User: The target is the DUF2158 domain-containing protein from Bradyrhizobium, and the binder is a 94-residue minibinder.

Target sequence: MELKAGDVVMLKSGGQPLTVAEVKQDEVLCLWMGMEGDLFRETLPLATLVQVEEEDDEDDEDDDDEE

Starting binder, the first reference: SPERIKELIILIIVLIVRIRYLMRKLRRVMKRSKMAREVFKELSKLLEEVEELLRKAENGEMSAKEIEREFQKYHARLKELMKKVREVFKKLAQ

Modelled complex:
Amino acid sequence: MELKAGDVVMLKSGGQPLTVAEVKQDEVLCLWMGMEGDLFRETLPLATLVQVEEEDDEDDEDDDDEE
Amino acid sequence: SPERIKELIILIIVLIVRIRYLMRKLRRVMKRSKMAREVFKELSKLLEEVEELLRKAENGEMSAKEIEREFQKYHARLKELMKKVREVFKKLAQ
């Protein structure tokens, strides 16, 4: 997985998407917006992150909805 | 400064990421909520404006001061819309 500034990731533990600001060796500076709209930043280990994919078509109820 | 402009561009992307995330969540409930459809439209309009800000900033069309002023305006608008998103999901829960 190769990351660059502007890429979107999330913690393997889940949660909201994070934006990559800078990639260091094994660490990534991430920025995100909290629930109140505040901006946060944190340097996270690369090993704790996964790249985010678009997921809105994964809803099983939408597949079964005939209306 | 060029360094400040790069930092501001990342912050603009943070707004875009958040707006798109909220729109994706609202899309899942638009069938059940008129308020969700209305907030989705407001977020879609905000997204277009913020994406235009990103384009201008990336193309060197704006000073750092201009970008920061526009960012603060859009940040404030997003905070207000986030309150509405929370109300959508609060109503759907009860």

Structures and outcomes here are all computed; nobody has measured an affinity.

Which direction does predicted binding move with V14→I, Y21→F and R27→Q, all on the binder's helix 1?

Advisor: Downward, and by a large margin in the prediction. In the reference, V14 lies against the target's T19, L31 and W32, and Y21 against its P17, while R27 has no steady partner. The variant gives no clear arrangement at any of the three. My inference is that isoleucine's extra bulk is awkward at 14, but the changes came together and none can be singled out. The reference stays.

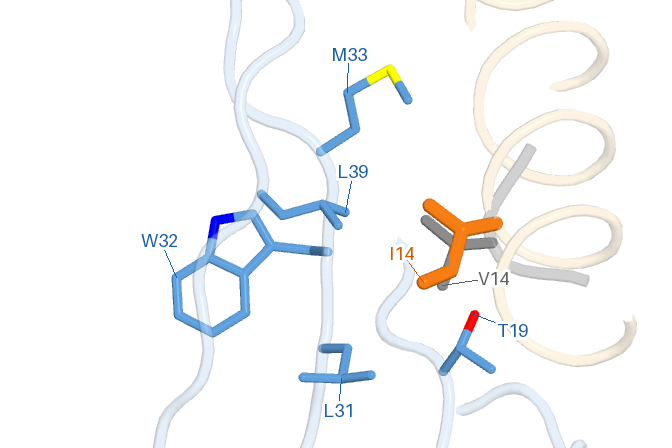
Binder change V14→I beside target residues T19, L31, W32, M33 and L39, with the old side chain gray, the new one orange and the target blue. Each close-up shows one of several predicted models, with close polar atoms joined by dashes; the text counts only contacts that most of the models share.

User: Assess whether I10→L, V14→I, L15→F and R27→N, again on helix 1, damage predicted binding to the target.

Advisor: They do; predicted binding suffers badly. I10 normally rests on the target's A5 and A21, and V14 on T19, L31 and W32; L15 only grazes M33. None of these contacts can be read reliably in the variant. Leucine and isoleucine are equally greasy, so lost hydrophobicity is probably not the problem at 10; shape may matter more. The reference is unchanged.

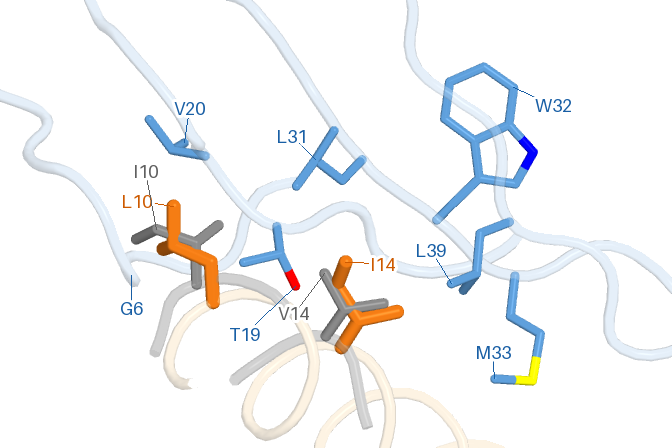
Binder changes V14→I and I10→L near target residues G6, T19, V20, L31, W32, M33 and L39.

User: Would you expect R24→H and K31→N on helix 1, with K79→E on helix 3, to help this binder engage the target?

Advisor: No, the prediction is that they strongly hinder engagement. K31 forms a salt bridge with the target's D65, R24 lies loosely near E54, E55 and D56, and K79 sits against G37. The variant's pose is too uncertain to show what replaces them. Removing positive charge opposite an acidic stretch is a likely cost, though the three changes aren't separated. The reference stays.

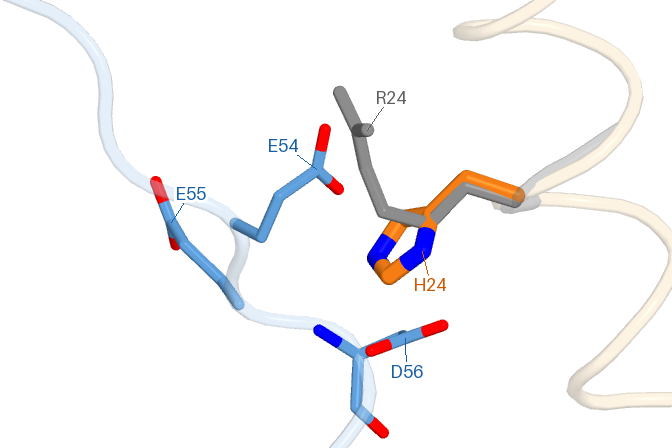
Binder change R24→H, laid onto the earlier design's pose, near target residues E54, E55 and D56.

User: Tell me whether I13→F, V17→I and K31→E affect how the binder binds the target.

Advisor: They seem to: predicted binding weakens greatly. I13 touches the target's G6 and T19, but F13 keeps only G6. I17 holds V17's contacts with V8 and P17 and adds T19, so a gained contact doesn't rescue the variant. K31's salt bridge with D65 disappears, plausibly because glutamate carries the same negative charge as the aspartate. L11 also loses L31. The reference is kept.

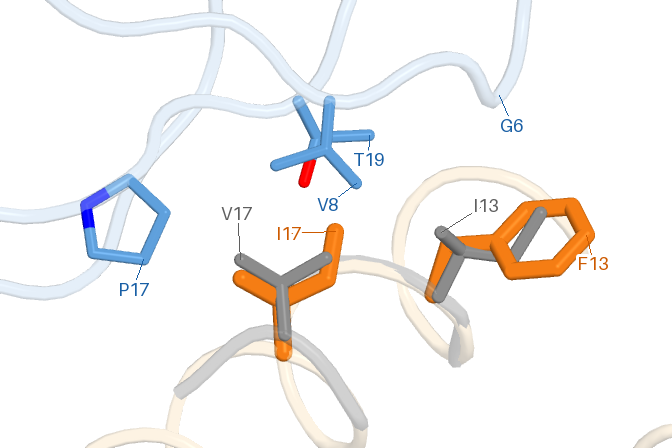
Binder changes V17→I and I13→F near target residues G6, V8, P17 and T19.

User: Should I prioritize V14→L, R27→I and K31→R when choosing which binders to make?

Advisor: No, deprioritize them; predicted binding falls sharply. V14 starts against the target's T19, L31 and W32, and K31 pairs with D65, yet the model settles on no clear placement for the new residues. Arginine keeps the positive charge at 31, so charge loss there can't be the reason. Leucine's greater size at 14 may be, but that is a guess. The reference remains.

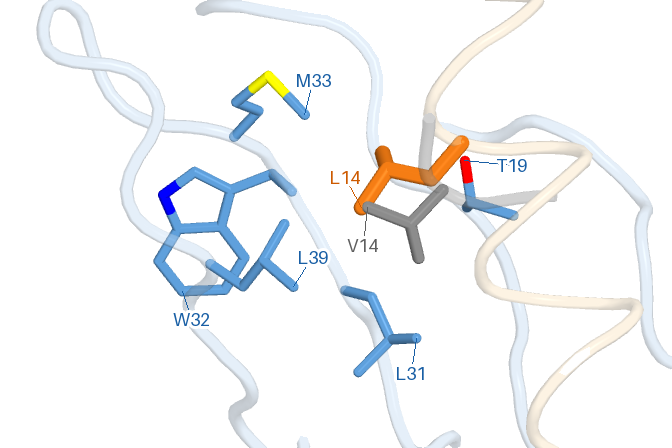
Binder change V14→L near target residues T19, L31, W32, M33 and L39.

User: Which direction does binding move with I10→V, I13→A and R24→N on helix 1, plus K79→Y on helix 3?

Advisor: Downward, with a large predicted loss. I10 covers the target's A5 and A21, I13 covers G6 and T19, and K79 lies on G37; R24 has only loose contact with the acidic E54 to D56. No dependable contacts emerge for the replacements. Valine and alanine are both smaller than isoleucine, so the greasy contact has probably thinned. The reference stays.

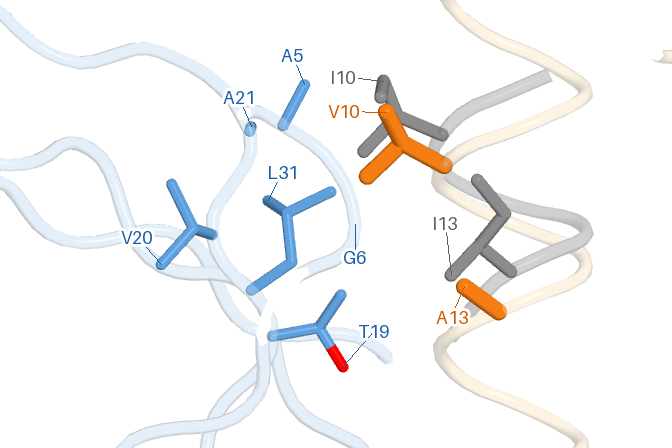
Binder changes I10→V and I13→A near target residues A5, G6, T19, V20, A21 and L31.

User: Assess whether I16→A and R18→N on helix 1, with M82→L on helix 3, damage binding to the target.

Advisor: They don't; predicted binding plainly improves. Residue 16 has no steady target contact before or after. R18 hydrogen-bonds to the target's Q16 and touches M33; N18 still touches M33 and now hydrogen-bonds to its backbone. L82 keeps M35 but gives up M33 and G37. The compact polar asparagine seems to suit residue 18, though the gain belongs to the set. These three changes are carried into the new reference.

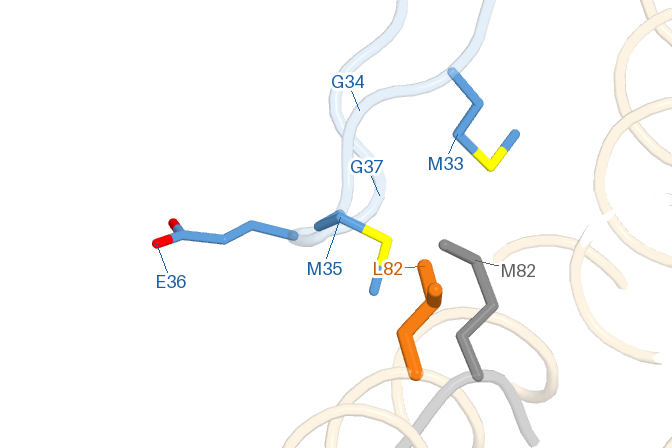
Binder change M82→L near target residues M33, G34, M35, E36 and G37.

User: Would you expect I10→F, V14→P, R20→D and F71→Y to help this binder engage the target?

Advisor: No, they should hinder it severely, by the prediction. I10 sits on the target's A5 and A21, and V14 on T19, L31, W32 and M33. R20 has no steady contact, and F71, on helix 3, only brushes L39. The variant yields no trustworthy pose. Proline disrupts helices, and residue 14 lies within helix 1, so it is a natural suspect, though not an isolated one. The reference holds.

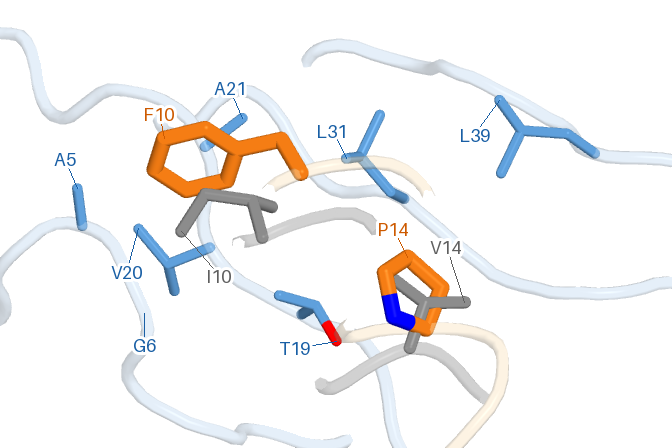
Binder changes V14→P and I10→F near target residues A5, G6, T19, V20, A21, L31 and L39.

User: Tell me whether I10→Y, R28→N and R86→H affect how the binder binds the target.

Advisor: They seem to: predicted binding weakens greatly. Y10 still reaches the target's A5 and A21, and H86 keeps R86's hydrogen bond to the backbone of M35 but loses E36. N28 drops a loose contact with D64. The whole pose shifts, and K79 even gains a salt bridge with D38. Two lost positive charges near an acidic target may contribute, but the contacts don't fully explain so large a fall. The reference stays.

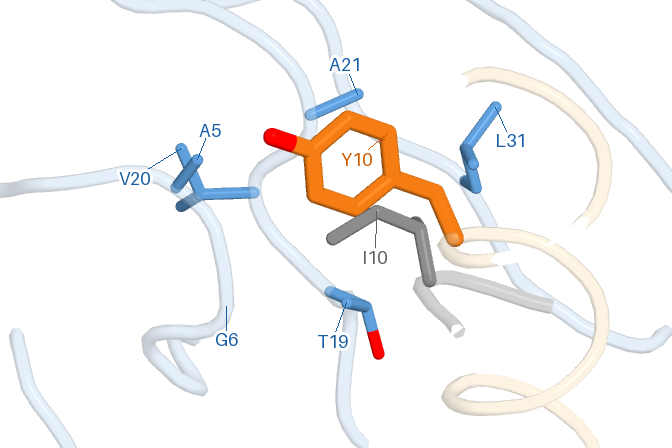
Binder change I10→Y near target residues A5, G6, T19, V20, A21 and L31.

User: Should I prioritize I13→K, L15→Q, R20→F and R24→F, all on helix 1?

Advisor: No, deprioritize them; predicted binding drops a long way. I13 rests on the target's T19, whereas K13 only skims G6, V8 and T19. Q15 still touches M33, and F20 finds E58. Elsewhere, V17 loses V8 and L78 loses M33 as the pose shifts. A charged lysine probably fits poorly where isoleucine made greasy contact, though four changes share the blame. The reference is unchanged.

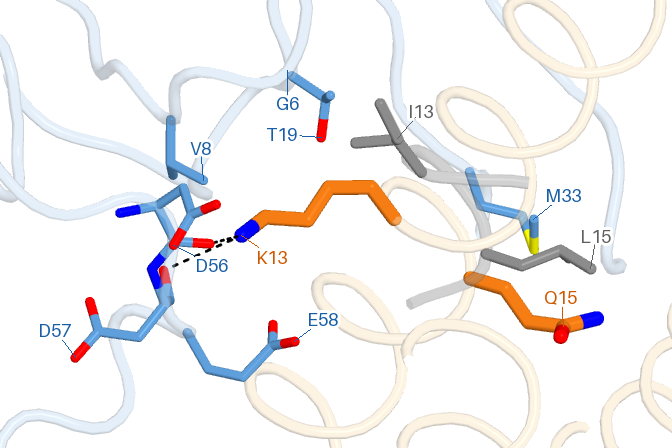
Binder changes I13→K and L15→Q near target residues G6, V8, T19, M33, D56, D57 and E58.

User: Which direction does binding move with N18→P and L22→F on helix 1, and K79→M on helix 3?

Advisor: Downward, by a wide predicted margin. P18 still touches the target's M33 but loses N18's hydrogen bond to that residue's backbone. F22 stays on M35 and M79 on G37, just as L22 and K79 did. The lost hydrogen bond, together with proline's poor fit in a helix, is the likeliest cause, although the variant doesn't test it alone. The reference stays.

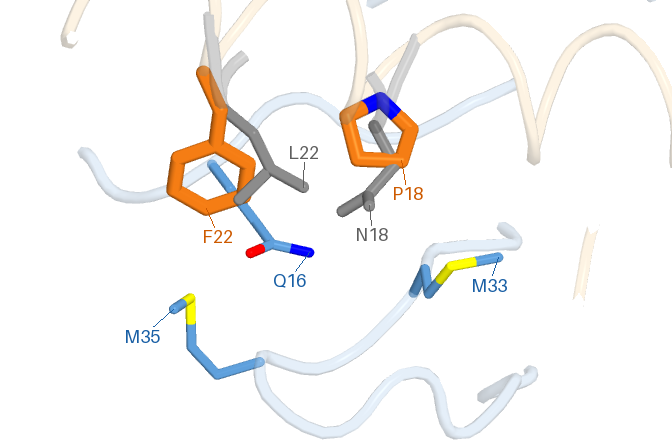
Binder changes N18→P and L22→F near target residues Q16, M33 and M35.

User: Assess whether L15→M, Y21→W and L22→N on helix 1, with K90→R on helix 3, damage binding to the target.

Advisor: They don't; predicted binding plainly improves. W21 keeps Y21's contacts with the target's Q16 and P17 and adds G15, which fits tryptophan's larger aromatic surface. M15 stays on M33. N22 gives up M35, and residue 90 has no steady target contact either way. Some helix 3 contacts are lost too, so the gain isn't simply more contact, and no single change earns it. All four enter the new reference.

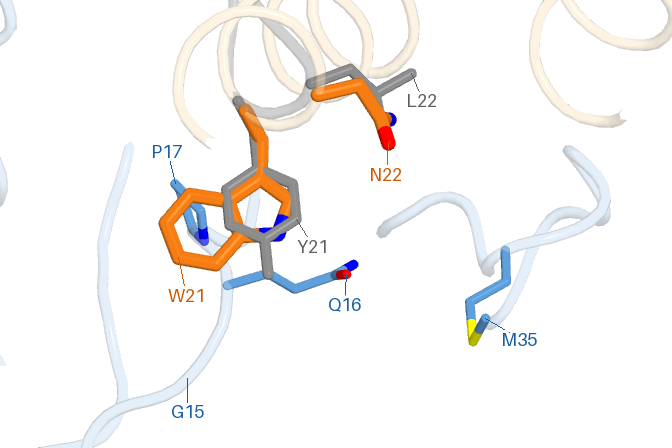
Binder changes Y21→W and L22→N near target residues G15, Q16, P17 and M35.

User: Would you expect I10→Y, N18→V, R28→K and K31→H to help this binder engage the target?

Advisor: No, they should hinder engagement greatly, by the prediction. I10 covers the target's A5 and A21, and N18 hydrogen-bonds to the backbone of M33. R28 and K31 hover near acidic residues, D59 for the first and D63, E66 and E67 for the second. The variant has no reliable pose. Valine's side chain can't hydrogen-bond, which is one plausible loss among four changes. The reference stays.

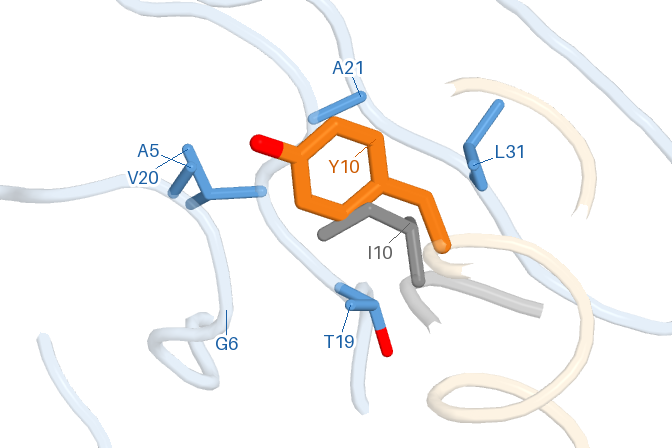
Binder change I10→Y near target residues A5, G6, T19, V20, A21 and L31.

User: Tell me whether L11→A on helix 1, with K79→T and R86→H on helix 3, affects how the binder binds the target.

Advisor: It seems to: predicted binding weakens, plainly but not drastically. A11 no longer reaches the target's L39, though V14 picks it up. T79 only grazes G37. H86 loses the hydrogen bond to the M35 backbone and the contact with E36. Shorter side chains at 11 and 79 probably leave looser contact, but the three effects can't be separated. The reference is retained.

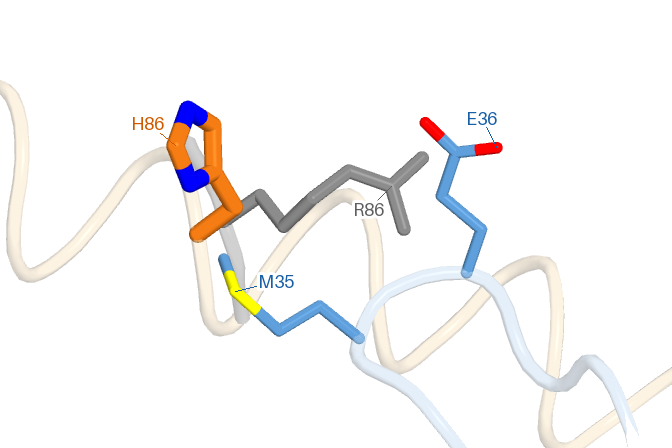
Binder change R86→H near target residues M35 and E36.

User: Should I prioritize M15→T, V17→I and N18→R when choosing which binders to make?

Advisor: No, deprioritize them; predicted binding falls steeply. Yet T15 stays on the target's M33, I17 keeps P17 and adds V8, and R18 keeps the hydrogen bond to the M33 backbone while gaining one to Q16. The losses are W21's contact with G15, H75's with M33 and R86's with E36. These contacts don't account for the size of the drop. The reference stays.

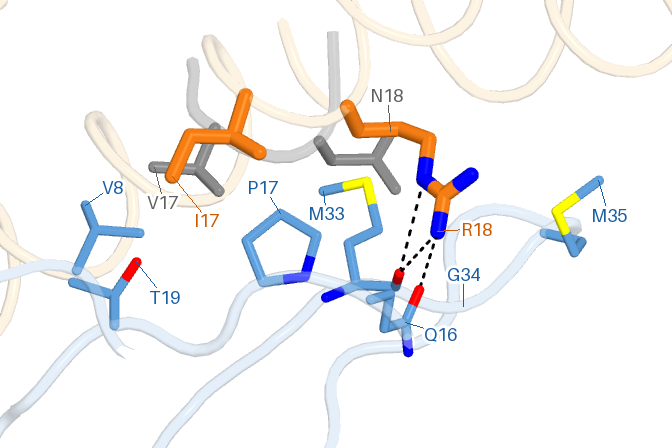
Binder changes N18→R and V17→I near target residues V8, Q16, P17, T19, M33, G34 and M35.

User: Which direction does binding move with L11→E, R27→E and R86→K?

Advisor: Nowhere; it stays about flat in the prediction. E11 keeps the target's L39 and forms a salt bridge with R41. E27 loses R27's salt bridge with D60. K86 trades the hydrogen bond to the M35 backbone for a salt bridge with E36, as its positive charge allows. Gains and losses may offset each other. The reference isn't replaced.

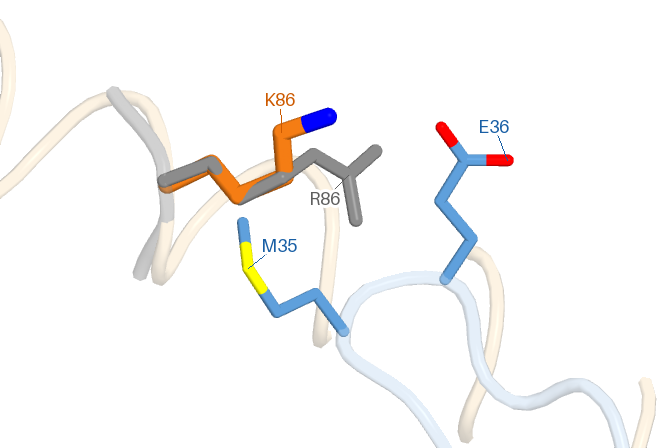
Binder change R86→K near target residues M35 and E36.

User: Assess whether R20→M, K31→A, F71→K and L82→V damage binding to the target.

Advisor: They do; predicted binding suffers heavily. A31 loses K31's loose contact with the target's D63, E66 and E67, and K71 loses F71's light touch on M33. V82 sits on E36. Residue 20 has no steady contact either way. N18 and R86, both unchanged, lose their hydrogen bonds to the backbones of M33 and M35, which may matter most. What triggers that is unclear. The reference stays.

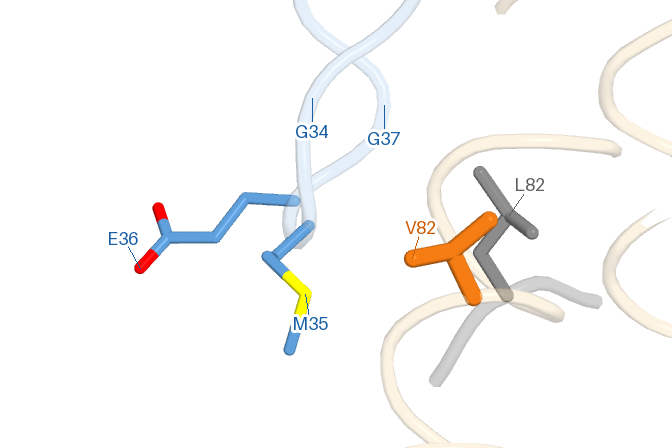
Binder change L82→V near target residues G34, M35, E36 and G37.

User: Would you expect L11→M, V14→T and R28→K on helix 1, with L78→Q on helix 3, to help this binder engage the target?

Advisor: No, predicted engagement seems about unaffected. M11 stays on the target's L39. T14 keeps L31 and W32 and hydrogen-bonds to T19, a polar contact valine's side chain can't make. K28 loses a loose touch on D59, and Q78 still just grazes M33. Threonine is close to valine in size, which may be why it is tolerated. The reference isn't replaced.

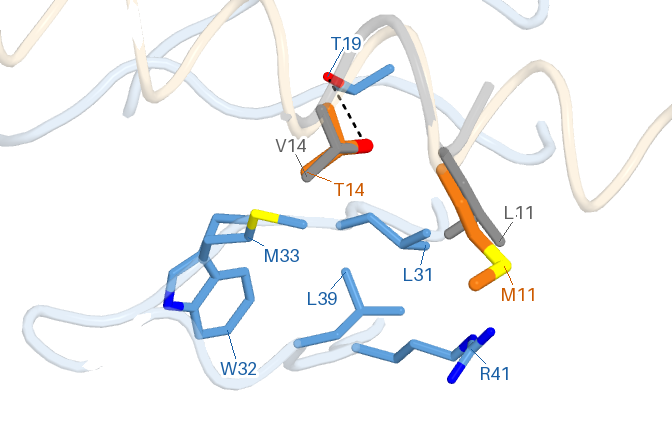
Binder changes V14→T and L11→M near target residues T19, L31, W32, M33, L39 and R41.

User: Which design is the overall best, then?

Advisor: The reference carrying I16→A, R18→N, M82→L, L15→M, Y21→W, L22→N and K90→R. It is predicted to be far better than the starting binder, with a confident modelled interface.

Best binder sequence: SPERIKELIILIIVMAVNIRWNMRKLRRVMKRSKMAREVFKELSKLLEEVEELLRKAENGEMSAKEIEREFQKYHARLKELLKKVREVFRKLAQ

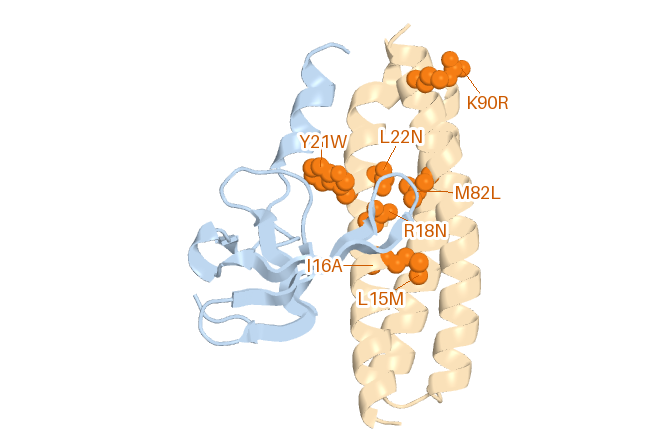
The whole complex, with the target pale blue, the binder pale orange and the side chains that differ from the start shown as orange spheres.

User: What does this target want from a binder?

Advisor: The predictions favor a greasy helix 1 face with a few well-placed polar groups. I10 covers the target's A5 and A21, and I13 covers T19; every replacement tried at either came with a large loss, always alongside other changes. At 14, a small side chain looks best: valine, or threonine at no clear cost, while isoleucine, leucine and proline all appear in poor variants. Residue 11 should reach L39, which leucine, methionine and even glutamate manage but alanine doesn't.

Methionine at 15, asparagine at 18 and tryptophan at 21 belong to the best design, serving M33, the M33 backbone and the G15 to P17 loop. On helix 3, H75, never varied, hydrogen-bonds to the G37 backbone. Residue 86 favors arginine or lysine near M35 and E36; histidine appears only in weaker variants. K79, beside G37, is also best left alone.

Positive charge generally suits the acidic tail, but not every contact is essential: R27's salt bridge with D60 can go without a clear predicted penalty when other changes accompany it. Avoid proline within helix 1, charge at 13 and swaps at 31, where even arginine sits in a failed set. Because the changes came in groups, these are leanings, not proven rules.